# Designing a minibinder for a DUF3365 domain-containing protein

The target is a DUF3365 domain-containing protein from the Chryseobacterium group.

Target sequence: MKTNFNLLIVFVILIACGKKTESQASSKIEKEEKLFIPVLGKKYFNYDQIDFYHIEFDENNIIELDKNKDNSKIDKLRNDIIIGDFPENINEINFLKSMDKIGYSKKEIPKNKFPEIDKIFIEKTINESSTYACIPIYRDILGFKNKGKIIGIAKICFSCHQHRIIGTKVNDENFGQNGDYKKLEILLNQ

Starting binder: RKVRFILRLPDGQTFEARVDYDEPLRVAERLLEEHRNEADDEEARFRIDRIRDFVYRRFRRRRRR

Predicted starting complex, target first:
């Protein structure tokens, strides 16, 4: 009797919680869907190809990277790309020829990933933002192309939630917010 | 208006707070100075100084926009 009563109560509670949770989750999902799918602004780039550059850089080597920056042009470039602000504009793209010497691997992003890229590289309005203060390590770099020409570069630090995006006039202030850093990290590692 | 501010120190400590939109630079500089004064080796001080330089450049650029 007690065990059957408890099982019946738990079953009824779970069904009622399930219905309320599903109803509340449906109402909350509708609100969060509106928040997660805002009125979107412009896409950052009109591209037909994306090159993806990746480096396995150990954070513990930041000191060595900085100490070596004045030893050669390649060492300075390596420092300025991995933890610095280079490139600062789309005219500064010759460094892409040296990415293997700097230590980045290169692959092309499959076109079947472009719809998800477009949902991330688009202007969004958000109500609450997060800001991180840490040393950005740009292990992941995207080169956006149209008809063989580089039209945009995005440097991404997933661990620091930092970015540098050049070649667009679209406001990138909210890039990576609302979980997009994590979505992009997963997408690039598939 | 508030923003969620996250500071990650080189020793793995993190500080997270909701601060006024215009306060992240000031809050970060105070925390970084305090931890720099407590640092006992050159590597720790270098990493703190690099974080400070990054914070300054990031929030100065934003104000210029």

Every structure and outcome below comes from a computer model's prediction of the interface, and none has been measured.

1. Q: What does R1F+R4K+F46A+F59Y do to the starting binder, our first reference? A: Predicted binding is reduced. In the reference, binder Arg4 pairs its backbone with target Ser129 and Thr131 and hydrogen-bonds to Ser130. On the binder's second helix, Phe46 rests against target Ile63 and Asp66, and Phe59 against Thr131, while Arg1, in a loop, only grazes target Ser129. The variant cannot be placed reliably, so no single swap can be blamed.

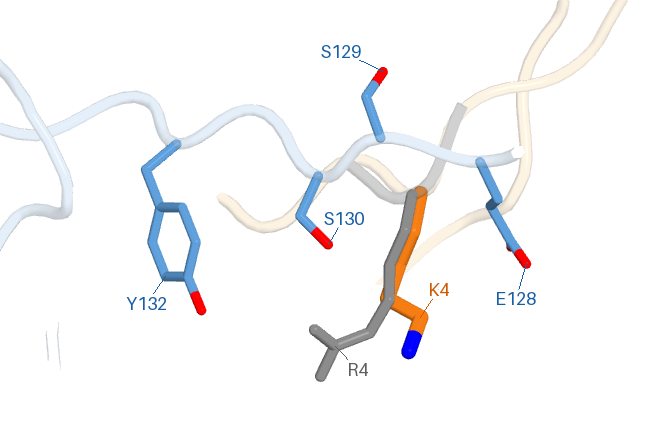
R4K overlaid on the earlier pose near target Glu128, Ser129, Ser130 and Tyr132, with the old side chain gray, the new one orange and target residues blue. Here and below, any dashes link polar atoms that lie close in one sampled model; some don't hold up in repeat predictions, and the text doesn't count them.

2. Q: How does R8T+F46Q+R47Y+R58W fare? A: It underperforms in silico. Besides Phe46, it replaces binder arginines that hydrogen-bond to the target: Arg8 on the first strand to the Ser159 backbone, and helical Arg47 and Arg58 to the Glu59 backbone and Gln162, respectively. Losing those bonds could matter, but the variant's position is too uncertain to tell.

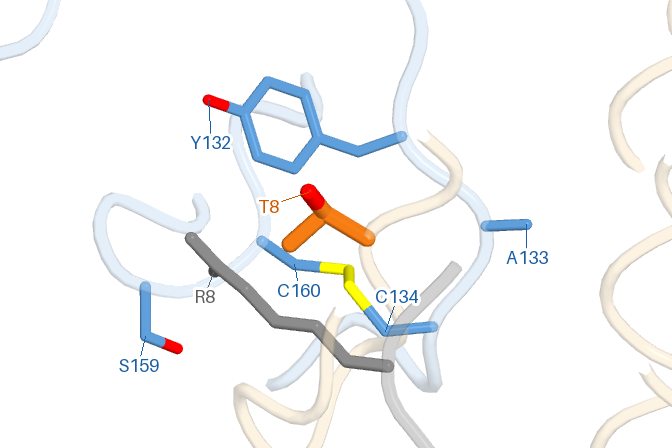
R8T overlaid on the earlier pose, with target Tyr132, Ala133, Cys134, Ser159 and Cys160.

3. Q: What happens with L7F alone? A: The swap is predicted to be damaging. Binder Leu7 sits on the first strand against target Ala133, and with phenylalanine there, no dependable binding arrangement emerges. The ring may be too bulky for a spot where the backbones lie close together.

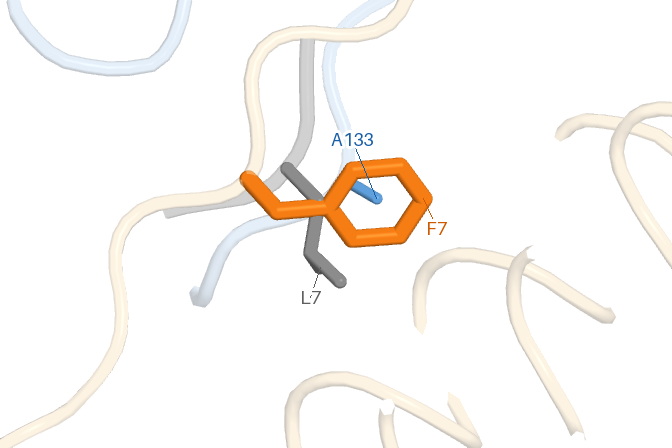
L7F overlaid on the earlier pose, beside target Ala133.

4. Q: And F5Y+F54W? A: The pair ranks worse. Binder Phe5, on the first strand, touches target Thr131 and Ala133, while helical Phe54 lies against target Pro136 and Gln162. Both swaps enlarge an aromatic side chain at the interface, so crowding is plausible, though the model gives no trustworthy complex to check.

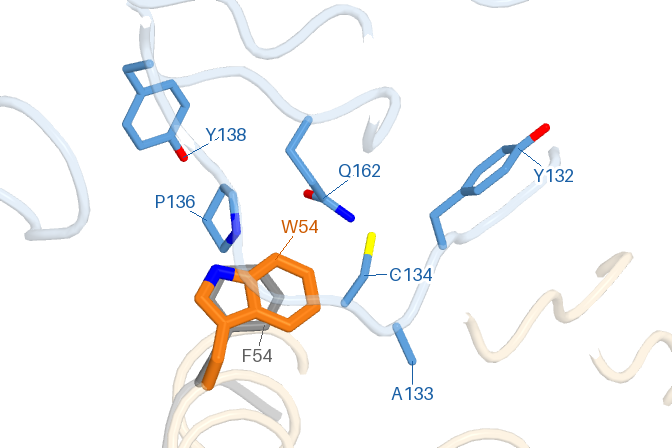
F54W with target Tyr132, Ala133, Cys134, Pro136, Tyr138 and Gln162.

5. Q: What is the effect of R4L+R18K? A: Predicted binding is essentially unchanged, and the reference stays. Binder Leu4 gives up the side-chain hydrogen bond to target Ser130 but still touches it and keeps the backbone pairing. Lys18, on the second strand, preserves the salt bridge to target Glu128. The binder moves, trading contacts at target Thr131 for others at Glu59 and Ile62. At position 4, the backbone seems to matter more than the arginine.

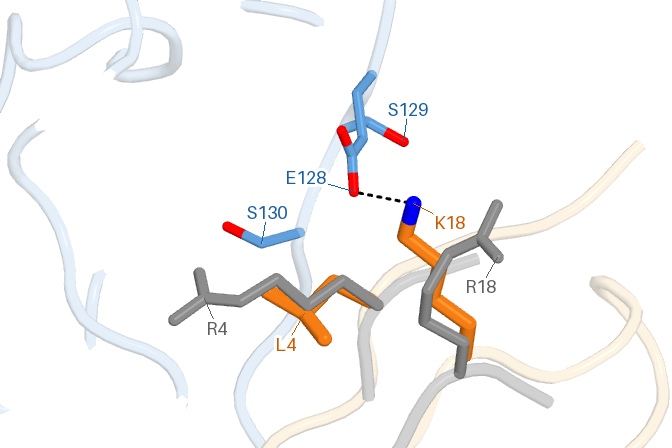
R4L+R18K with target Glu128, Ser129 and Ser130, the old binder overlaid on the new pose.

6. Q: What does F54N do? A: Predicted affinity rises sharply, making this the new reference. Binder Asn54 still touches target Pro136 and now hydrogen-bonds to Gln162, a bond that binder Arg58 gives up. As the binder resettles, its Phe46 reaches target Ile62, Arg47 meets Ile135, and Arg50 bonds to the Ile83 backbone. A small amide probably suits this partly polar patch better than a ring does, letting the helix sit more snugly.

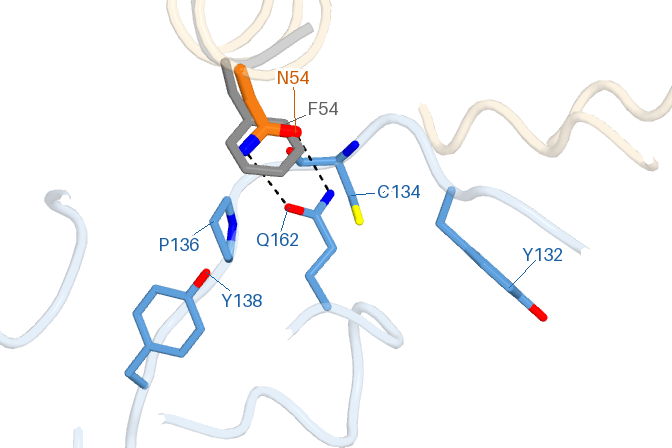
F54N with target Tyr132, Cys134, Pro136, Tyr138 and Gln162.

7. Q: How does F5L+R58Q compare? A: It outperforms the reference in silico and takes its place. Binder Leu5 only brushes target Thr131 and Ala133, where phenylalanine made firmer contact. Gln58 retains the arginine's hydrogen bond to the target's Tyr132 backbone but lets go of Thr131 and Gln162. The contacts shrink, so they do not explain the gain, and neither swap can be credited alone.

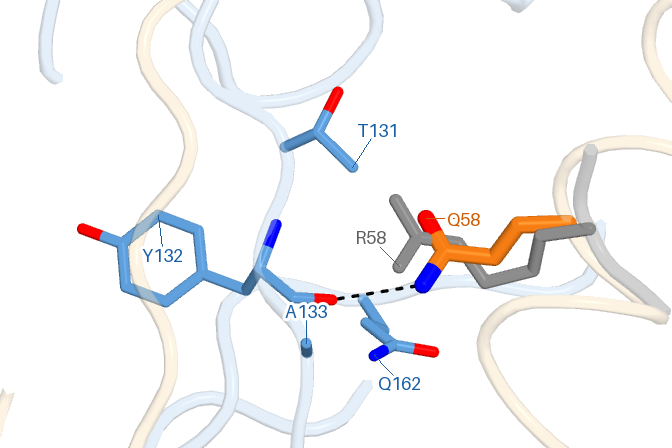
R58Q with target Thr131, Tyr132, Ala133 and Gln162.

8. Q: What comes of I51W+R65E? A: Predicted affinity falls steeply. Binder Ile51, on the second helix, nestles against target Ala133, Cys134 and Ile135, and terminal Arg65 forms a salt bridge with target Asp172. Tryptophan may overfill the first site and glutamate may be repelled at the second, but the variant has no reliable placement to confirm either idea.

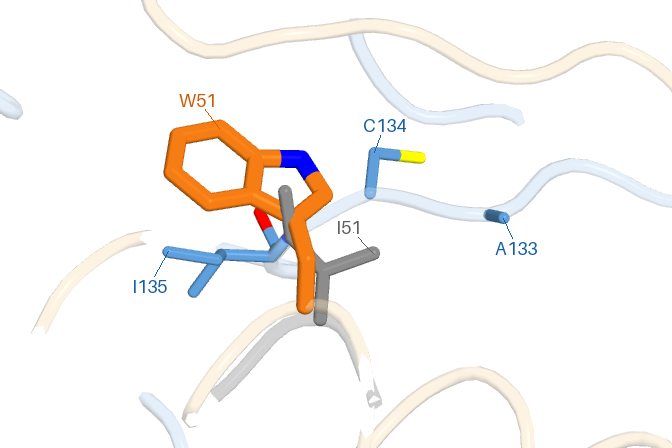
I51W overlaid on the earlier pose, with target Ala133, Cys134 and Ile135.

9. Q: What about V3W+L5V, both on the binder's first strand? A: This variant ranks worse. Binder Trp3 lies along target Ser129, Ser130 and Thr131, which valine scarcely reached, and Val5 touches Thr131. The binder repositions, gaining hydrogen bonds to target Ser129 and from its Gln58 to Thr131, but losing those from its Tyr21 to target Glu173 and its Arg62 to Thr131. Extra contact on this strand apparently need not mean a better fit.

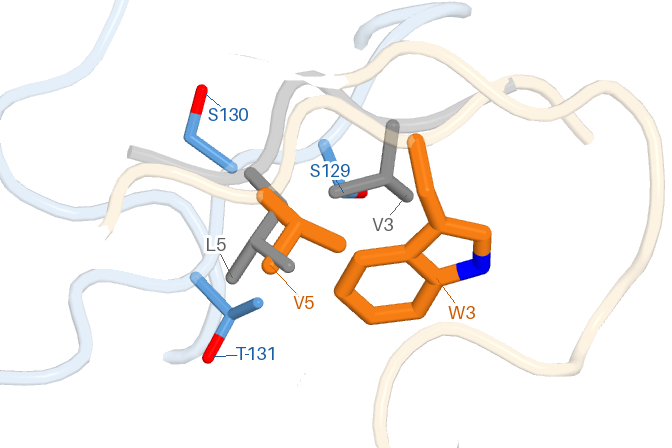
V3W+L5V with target Ser129, Ser130 and Thr131, the old binder overlaid on the new pose.

10. Q: How does I51A+R57K turn out? A: Predicted binding is greatly reduced. Binder Ala51 reaches only target Cys134, losing Ala133 and Ile135, and the binder shifts. Further along the helix, Lys57 keeps the salt bridge with target Asp85. Since that charge pair survives, the lost hydrophobic contact at position 51 is the likelier cause, though it is not tested alone.

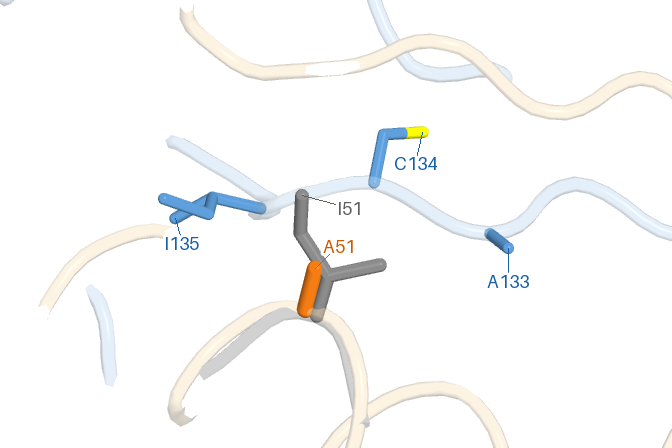
I51A with target Ala133, Cys134 and Ile135, the old binder overlaid on the new pose.

11. Q: What does F46Y change? A: The swap is predicted to be tolerated, with no clear gain, and is not kept. Binder Tyr46 stays against target Ile63, touches Lys67 and hydrogen-bonds to Asp66. Binder Glu43 and Arg47 gain salt bridges with target Lys67 and Glu59, respectively, but Glu43 leaves target Ile63 and binder Tyr21 loses its bond to Glu173. These exchanges may simply cancel out.

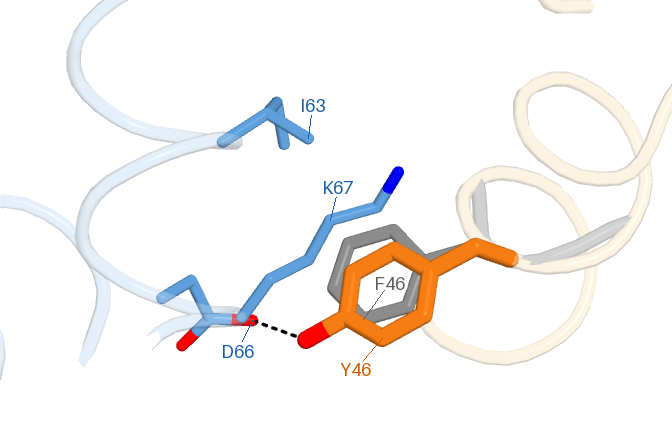
F46Y with target Ile63, Asp66 and Lys67, the old binder overlaid on the new pose.

12. Q: Where does R50L+F59W land? A: Predicted binding is improved, and both swaps enter the reference. Binder Leu50 keeps contact with target Ile135 but leaves Ile83, whose backbone now hydrogen-bonds to binder Arg57 instead. Leucine plausibly suits this isoleucine-rich surface better than a charged group. Binder position 59 has no lasting target contact before or after, though an indirect effect of tryptophan remains possible.

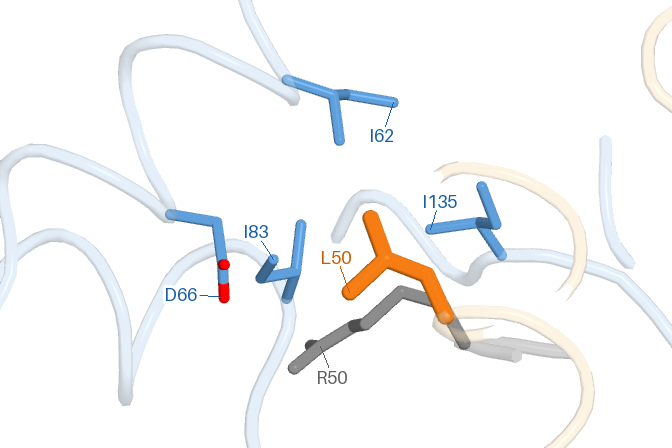
R50L with target Ile62, Asp66, Ile83 and Ile135.

13. Q: What is the result of R8Q+V27I+E43D+F46R? A: The set is predicted to be advantageous and becomes the reference. Binder Gln8 preserves the hydrogen bonds to the backbones of target Ala133 and Ser159 while adding contact with Cys134 and Cys160. Binder Arg46 stays on target Ile63 and forms a salt bridge with Asp66, despite the like charge of nearby Lys67. Binder Asp43 keeps touching Ile63, Ile27 on the first helix stays clear of the target, and Leu50 now also reaches target Asp66 and Ile83. Gln8 and Arg46 look like contributors, but neither is isolated.

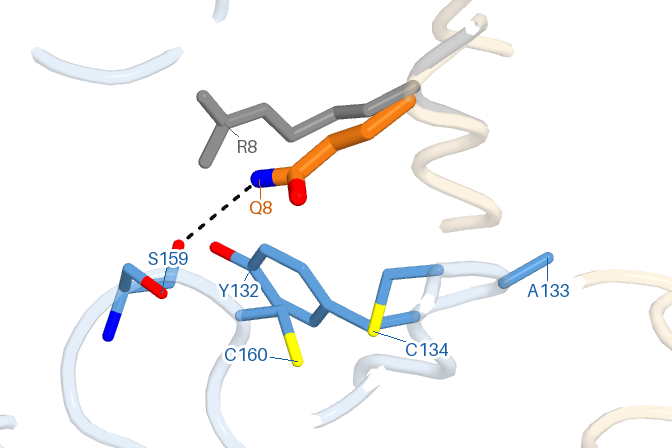
R8Q with target Tyr132, Ala133, Cys134, Ser159 and Cys160, the old binder overlaid on the new pose.

14. Q: How does E16R+I51W perform? A: It ranks far worse. Binder position 16, on the second strand, has no stable target contact in either form. Trp51 keeps the isoleucine's partners and even hydrogen-bonds to the target's Ala133 backbone, but the binder is displaced: its Gln8 loses target Cys134 and Cys160, and its Val3 loses Ser129. Together with rounds 8 and 10, this suggests that position 51 needs a medium-sized side chain, although each test includes a second swap.

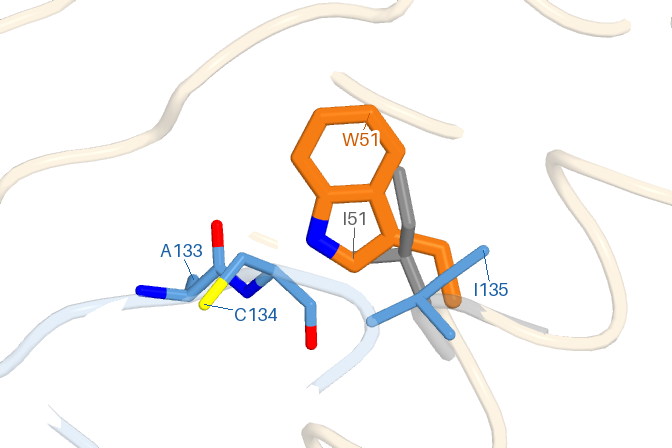
I51W with target Ala133, Cys134 and Ile135.

15. Q: What does Q13D+R65Y do? A: Predicted affinity holds about level, so the reference stands. Binder position 13, on the second strand, stays off the target. Tyr65 abandons the arginine's salt bridge, by now with target Glu173, and finds no regular partner. That terminal charge pair appears dispensable.

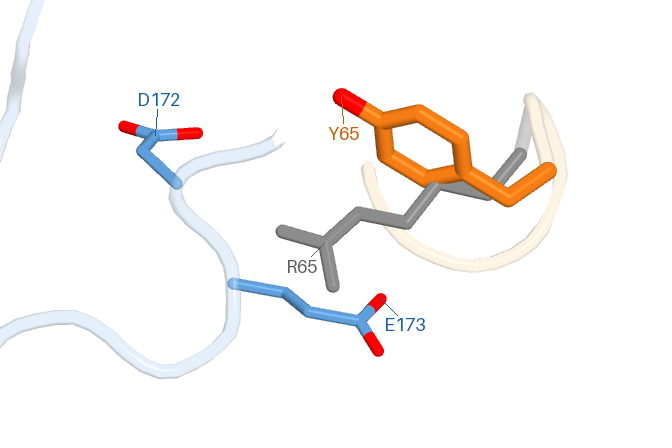
R65Y with target Asp172 and Glu173.

The best design comes from round 13 and carries F5L+R8Q+V27I+E43D+F46R+R50L+F54N+R58Q+F59W. It ranks far better than the start in silico, and its interface is predicted with confidence.

Final binder: RKVRLILQLPDGQTFEARVDYDEPLRIAERLLEEHRNEADDEDARRRIDLIRDNVYRQWRRRRRR

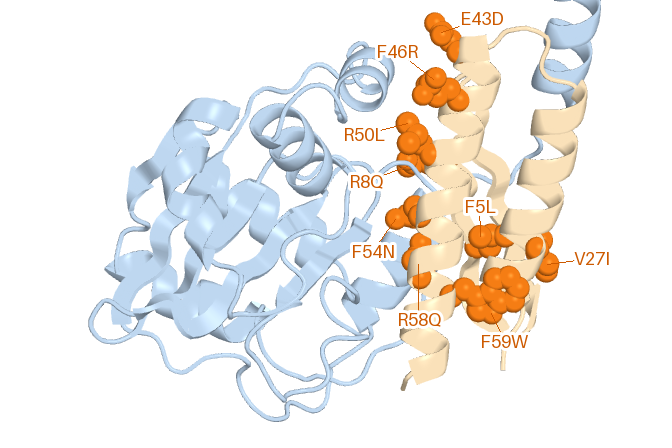
The whole final complex, with the target pale blue, the binder pale orange and side chains that differ from the start as orange spheres.

So what does this target want? The predictions favor a strand that pairs with the target's Ser129 to Ala133 stretch through the backbones of binder positions 4, 6 and 8, with leucine at 7 and a glutamine at 8 that reaches target Ser159 and Cys160. On the second helix, they favor a small polar asparagine at 54 facing target Gln162, the clearest single gain, and medium aliphatic side chains at 50 and 51 over target Ile135. Around that core, the best design pairs binder Arg18 with target Glu128, Arg46 with Asp66 and Arg57 with Asp85, and bonds its Gln58 to the target's Tyr132 backbone.

The predictions argue against aromatic bulk at binder positions 7 and 54. With less certainty, because other swaps came along, they also disfavor tryptophan at 3 and either tryptophan or alanine at 51.